The target is a STAS domain-containing protein from Dokdonella sp.

Here is its sequence: MSTPRFEVASSPQVLSVWFHGRLDSAGCAVLNDALLAQVEQVEPNQQLRFDLAGSDFVASAFLRLCILAARRVGGERFELAHLTPLVREVFVMAGLDSHLRIGGAAAP

And here is the starting minibinder: NSSWKALQAEAMKNEFEKLKEKGKLTKDNAKEALKDFENFLSELDEEEDKDVRKVLKKTIKKIKKFLKQ

Folding the sequences together gives this model.
């Protein structure tokens, strides 16, 4: 419904990208260039975090963006955080839970 | 090495197949999947990414079959 967007918060340790709205194919296409530009800004000693608390839907196009981000920064420096149960199931069904770091189960 | 492209294609295929297995495949989510598959396929090289393209084409055929009933 609402057009997806993201906000960036950066510290010396972590560049956090906070997603909002429905991350469908059209939404991901709109965000693509701006998101990848932020990924390029991640410093070698900095972690990259995609925070999904504000999104309860992701399309395969978003999974692709996550894979590209992990490749660009290095998989050990990339993590997904605050996935809703519905979104987490998408990553599990895709088999990506064994290839991408997904921040702790629910708690802390 | 095209391991990231292969991972993406496998992830997309697995999600589609799981939705189908669980009886959760609908016309709406199948149309969305088709869009994603065709977009990704269009970004791949015909020679360099031949194996990845084959996986996508095979799954696209299944999605289109579902949409036709």
């Amino acid at each position: 419904m609402s057009t997806p967007r993201f906000e960036v918060a950066s510290s010396p340790q972590v560049l956090s990208v906070w997603f909002h709205g429905r991350l469908d194919s059209a939404g991901c296409a709109v965000l693509n260039d701006a998101l990848l530009a932020q990924v390029e800004q991640v410093e070698p000693n900095q972690q990259l975090r995609f925070d999904l608390a504000g999104s309860d839907f992701v399309a395969s196009a978003f999974l692709r963006l996550c894979i590209l981000a992990a490749r660009r920064v290095g998989g050990e420096r990339f993590e997904l955080a605050h996935l809703t149960p519905l979104v987490r199931e998408v990553f599990v069904m895709a088999g990506l839970d064994s290839h991408l770091r997904i921040g702790g189960a629910a708690a802390p | 090495n095209s391991s990231w492209k292969a991972l993406q294609a496998e992830a997309m295929k697995n999600e589609f197949e799981k939705l189908k297995e669980k009886g959760k495949l609908t016309k709406d989510n199948a149309k969305e999947a088709l869009k994603d598959f065709e977009n990704f396929l269009s970004e791949l090289d015909e020679e360099e990414d031949k194996d990845v393209r084959k996986v996508l084409k095979k799954t696209i055929k299944k999605i289109k079959k579902f949409l036709k009933q």

All structures and binding effects here are computed rather than measured, so take them as predictions.

We begin with L7K+D36N. On the binder's first helix, L7 rests against target I67, L96 and H99. On its second, D36 hydrogen-bonds to target S25 and the backbone of S60. In the prediction, this change seems to hurt relative to the starting design, our template. The variant cannot be placed reliably on the target. A charge in a largely hydrophobic patch could be responsible, as could the loss of a strong hydrogen-bond acceptor, but we cannot separate the substitutions.

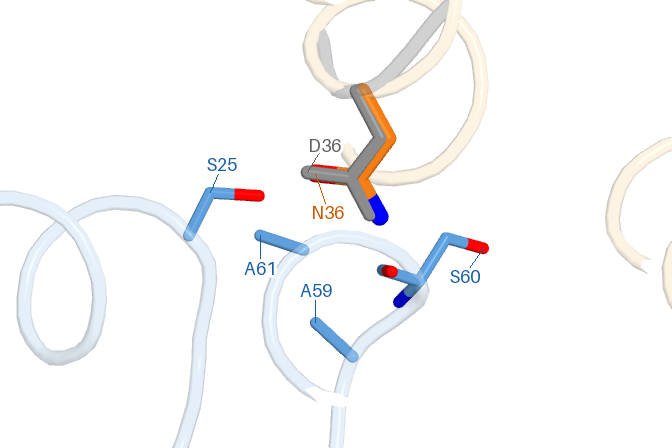
D36N is laid onto the template's pose near target S25, S60 and A61, with the old side chain gray, the new one orange and target residues blue. Only one of the repeated predictions is pictured each time, with dashes for its possible hydrogen bonds; the description keeps to bonds found in a majority of the models.

Next comes A11G, at a first-helix alanine that touches target L96. With A11G in place, predicted binding is weaker than for the template, and the bound arrangement is uncertain. Glycine removes the methyl group that meets L96 and tends to loosen a helix, so either effect may contribute.

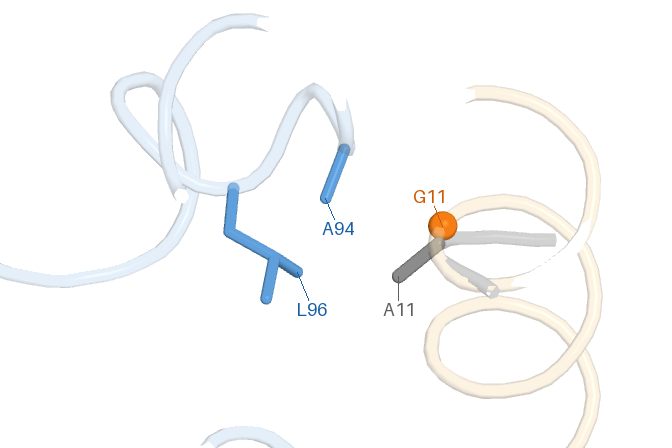
A11G is shown beside target A94 and L96.

D36Y replaces the aspartate that hydrogen-bonds to target S25 and S60. The prediction marks this substitution as affinity-reducing. There is no dependable complex to inspect, but a bulky, neutral ring is probably a poor stand-in for a compact carboxylate among serines and backbone groups.

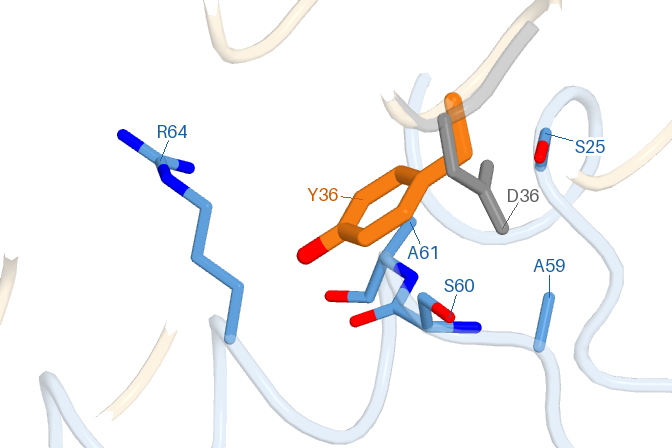
D36Y is overlaid on the template's pose, with target S25, S60, A61 and R64.

Here we examine E32Q, a turn away on the second helix, where the glutamate hydrogen-bonds to both the side chain and backbone of target S25. Predicted binding is diminished, and the variant's placement is unclear. Glutamine keeps nearly the same shape, which suggests that the charged carboxylate matters beside S25.

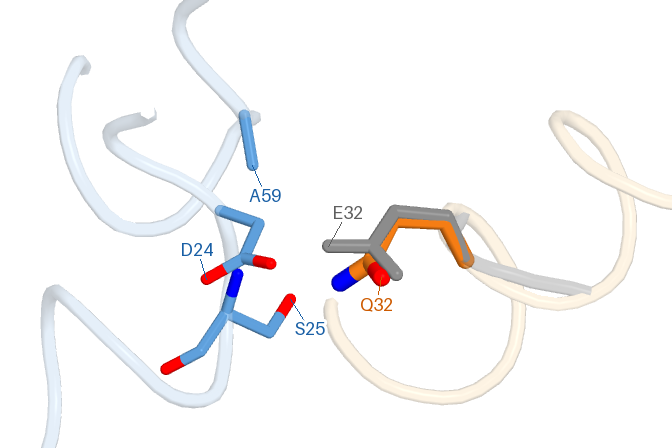
E32Q is superimposed on the template's pose near target D24, S25 and A59.

D36E lengthens the acidic side chain that meets target S25 and S60. So here's the deal with this variant: it is predicted to bind worse. Its contacts cannot be read with confidence. Since the charge is unchanged, the likely issue is reach, with the extra methylene pushing the carboxylate out of position.

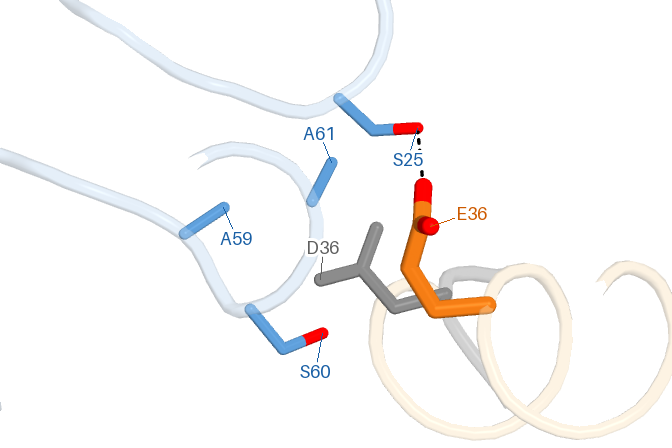
D36E appears among target S25, A59, S60 and A61.

Back on the first helix, E15N replaces a glutamate that hydrogen-bonds to target S60 and leans on A94. The change seems to do essentially nothing to predicted binding, so the template stays. The model does not settle where the asparagine sits, but the result suggests that the glutamate's charge and length bring little net benefit.

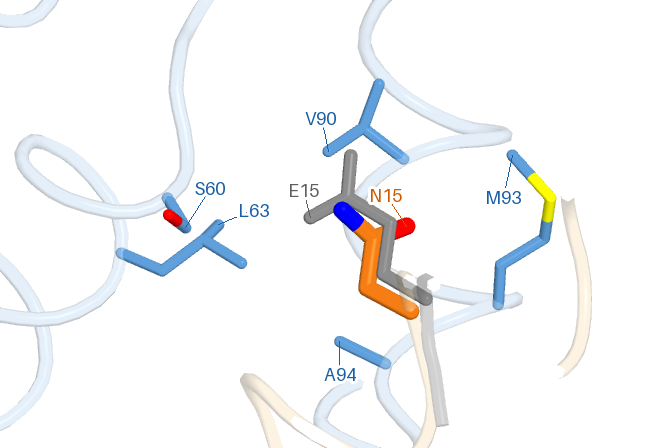
E15N is drawn with target S60, V90, M93 and A94.

F40I changes a second-helix phenylalanine that only grazes target R64. With isoleucine in place, binding is expected to be weaker than for the template. No trustworthy bound structure emerges, and so marginal a contact does not explain the loss.

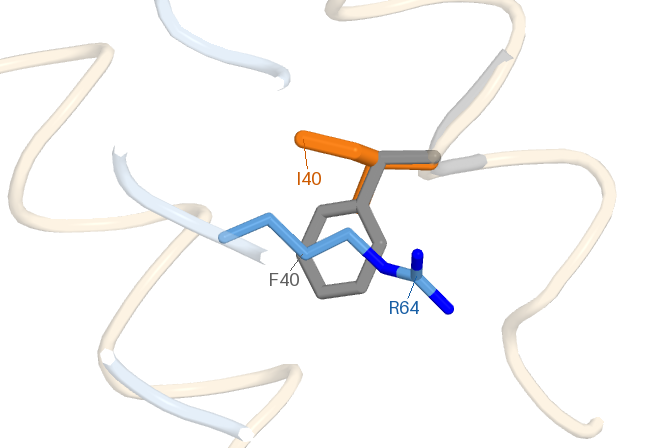
F40I is laid onto the template's pose beside target R64.

Now take Q8I. This first-helix glutamine hydrogen-bonds to the target backbone at S60 and R64, and lies against R64 and I67. The prediction calls it strongly affinity-enhancing, and the variant becomes the template. The isoleucine nestles against target R64, I67 and L68. Elsewhere, binder E32 and K35 gain packing against target S25, and binder D36 gains a hydrogen bond to the backbone of target A61. Presumably a branched hydrocarbon suits this greasy stretch of target helix well enough to outweigh the lost hydrogen bonds, and it may help the binder's second helix settle too.

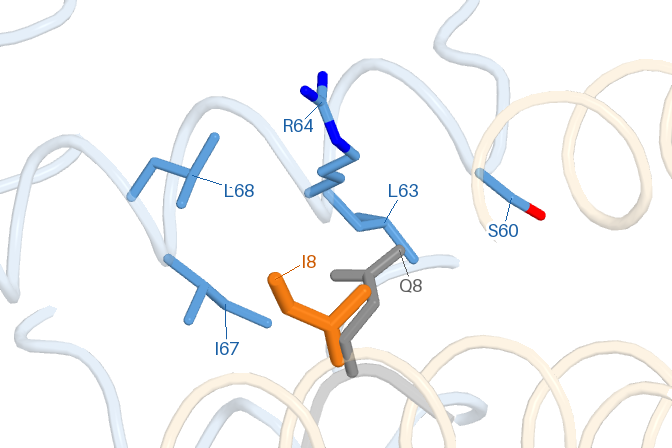
Q8I is shown with target S60, R64, I67 and L68.

On this template we examine F40V, where the phenylalanine now rests against target R64. Predicted binding is essentially unaffected, and we keep F40. Valine only brushes R64, and binder K35 loses its contact with target S25. The ring appears dispensable here. Because isoleucine was tried on a different template, we cannot say that valine is the better replacement.

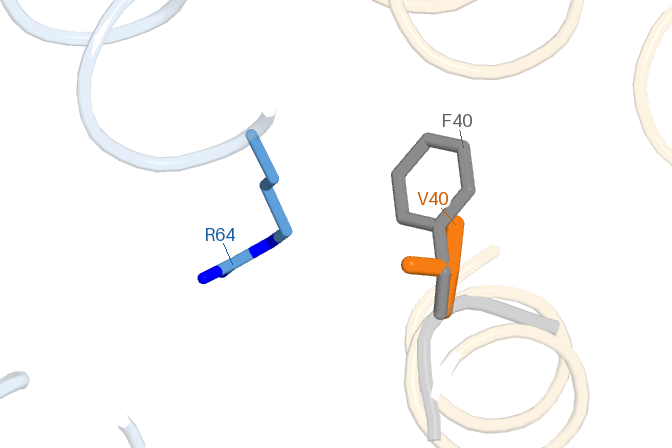
F40V is seen next to target R64.

K18Q alters a first-helix lysine that lies against target M93. Here's the story with this variant: it is predicted to bind better, and it becomes the template. Glutamine keeps the M93 contact, while binder K22 trades its salt bridge with target E89 for packing against M93. A neutral side chain may sit more comfortably beside the methionine, though the rearrangement of K22 could also contribute.

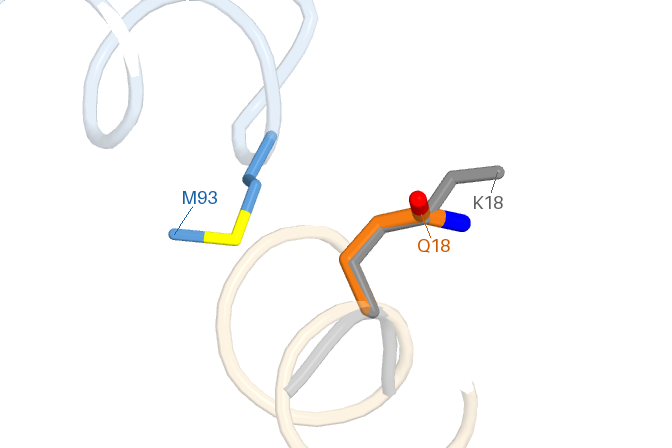
K18Q is pictured with target M93.

N1D sits in the loop at the binder's very beginning, where the asparagine has no lasting contact with the target. The change seems to make no real difference to predicted binding, and it is not carried forward. The aspartate does form a salt bridge with target R71. At a chain end that is probably mobile and exposed to water, such a pairing may be worth little.

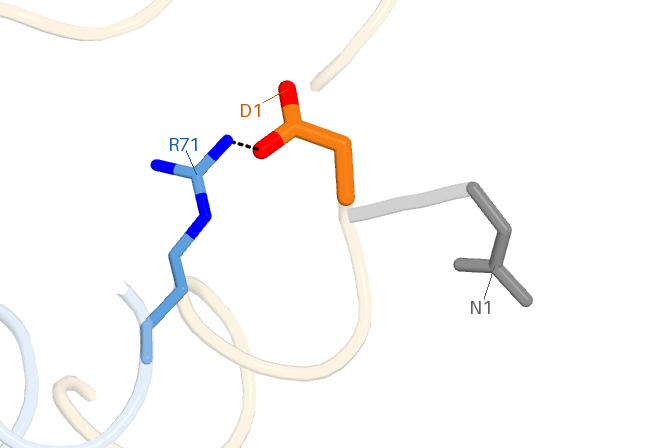
N1D is shown near target R71, with the old binder laid onto the new pose.

A11W puts tryptophan where the binder's alanine meets target L96. With A11W in place, computed binding is far weaker than for the template. The model finds no convincing way to seat this variant, probably because the ring needs more room than the site offers. Together with the glycine result, that suggests a snug space suited to a methyl group.

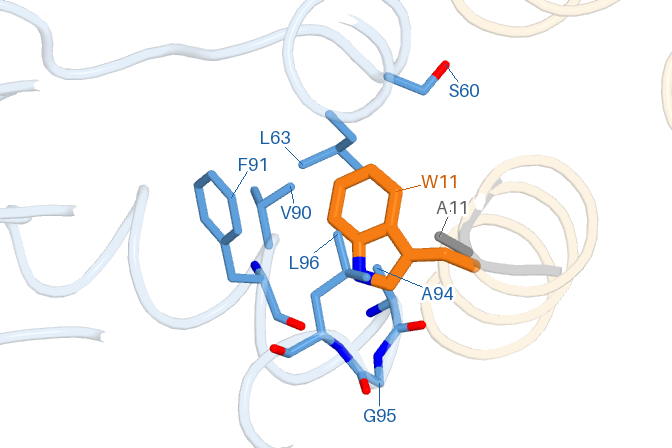
A11W is overlaid on the template's pose among target L63, V90, F91, A94 and L96.

L7E changes the leucine that contacts target I67, L96 and H99. The predicted verdict is sharply affinity-reducing. Glutamate retains only the I67 contact, and a new backbone-to-backbone hydrogen bond between binder E15 and target M93 does not make up the difference. The likely cost is putting a charge where leucine covered hydrophobic surface, a reading that also fits the earlier variant containing L7K.

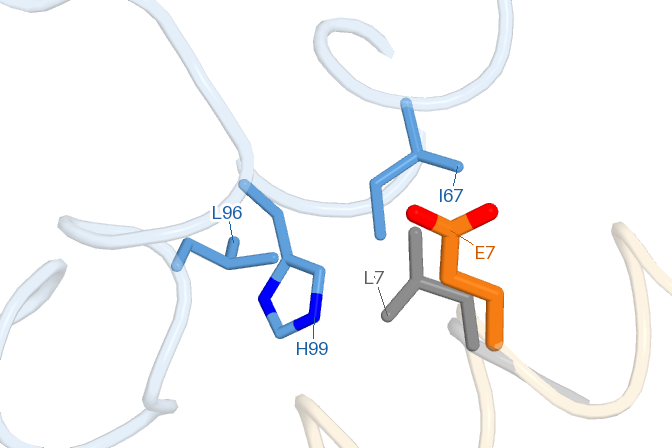
L7E is drawn against target I67, L96 and H99.

Let's look at E43K, at the second-helix glutamate that forms a salt bridge with target R64. Modelled binding is greatly diminished. The lysine still lies against R64, but now brings positive charge close to positive charge. Binder E32 gains a hydrogen bond to target S25, while binder E15 and K22 lose their packing against target V90 and M93, respectively. Turning attraction into repulsion is the most plausible cause.

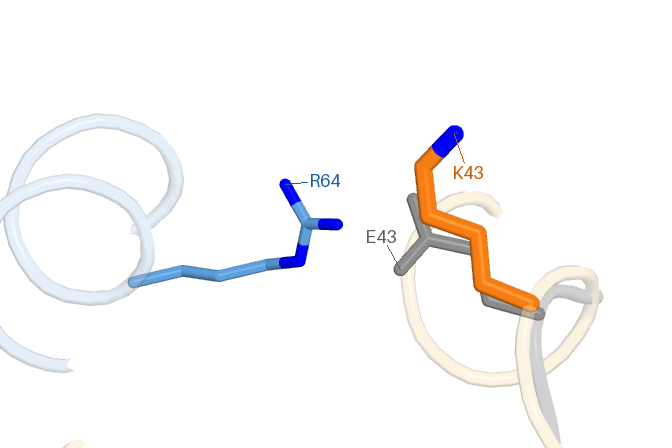
E43K appears alongside target R64.

Q18W replaces the glutamine resting on target M93. So here's how this variant fares: it is expected to bind far worse. Tryptophan reaches target E89 as well as M93, but binder L19 and K22 both lose touch with M93. Binder E15 leaves target A94 and engages S60, and binder E32 comes against target D24. The large ring appears to win its own contacts at the expense of its neighbors.

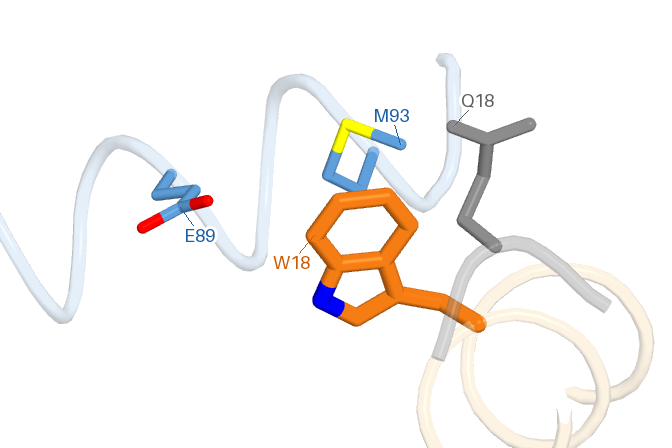
Q18W is shown with target E89 and M93.

Now consider E15L+V52T. In the current template, E15 touches target V90 and A94, while V52, on the binder's third helix, makes no consistent target contact. The change seems to help predicted binding, and both substitutions enter the template. The leucine fits against target S60, V90, M93 and A94, whereas the threonine stays out of the interface. A hydrophobic side chain on this mostly nonpolar patch is a plausible explanation, but neither substitution is tested alone, so the gain belongs to the pair.

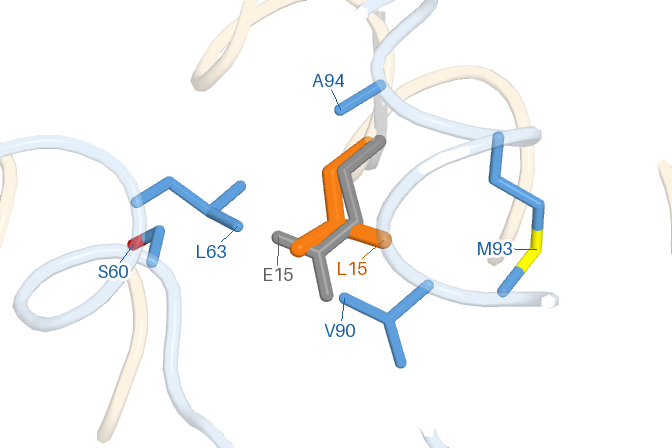
E15L is seen among target S60, V90, M93 and A94.

With that template we return to A11W, where the alanine still touches target L96. With tryptophan in place, predicted binding is again far weaker, and the variant has no reliable placement. Having leucine a turn away at binder position 15 apparently does not relieve the crowding.

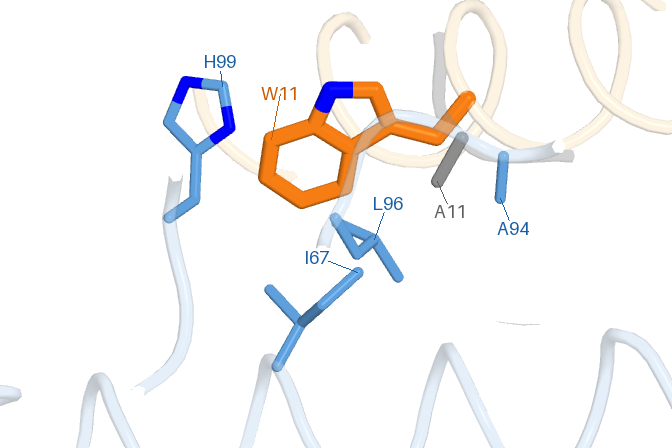
A11W is pictured with target I67, A94, L96 and H99.

The best design overall is therefore Q8I+E15L+K18Q+V52T. It is predicted to bind far better than the starting design, and its interface is modelled with confidence.

Here is its sequence: NSSWKALIAEAMKNLFEQLKEKGKLTKDNAKEALKDFENFLSELDEEEDKDTRKVLKKTIKKIKKFLKQ

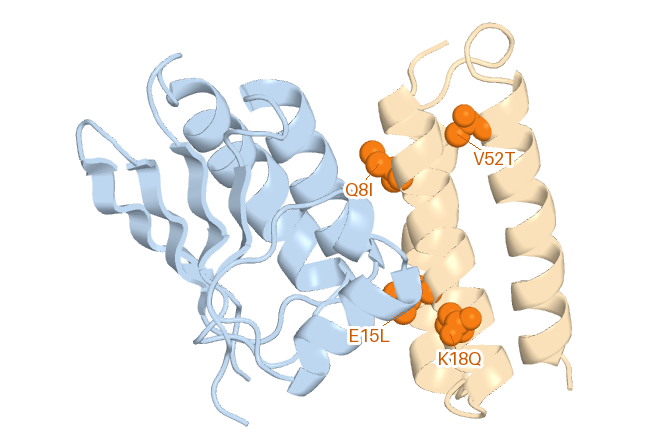
The whole complex shows the target in pale blue and the binder in pale orange, with the side chains of Q8I+E15L+K18Q+V52T as orange spheres.

So what does this target want from a binder? Along the first helix, the predictions favor a closely fitted hydrophobic face. Isoleucine at binder position 8, against target R64, I67 and L68, brings the largest predicted gain. Leucine suits position 7, against target I67, L96 and H99, and position 11 favors alanine over both glycine and tryptophan. Around target V90, M93 and A94, the predictions favor glutamine at binder position 18 and leucine at 15, the latter tested only alongside V52T. Binder W4, M12, N14, L19 and K22 complete this face in the model, but their preferences are untested.

On the second helix, the predictions favor well-placed acids: glutamate at 32 for target S25, the shorter aspartate at 36 for target S25, S60 and A61, and glutamate at 43 opposite target R64. The ring at binder position 40 seems optional once I8 is present, and a salt bridge from position 1 adds little. What the predictions advise against is charge at position 7, bulky rings at 11 or 18, neutralizing 32, changing the reach of 36, and positive charge at 43 facing the target's arginine.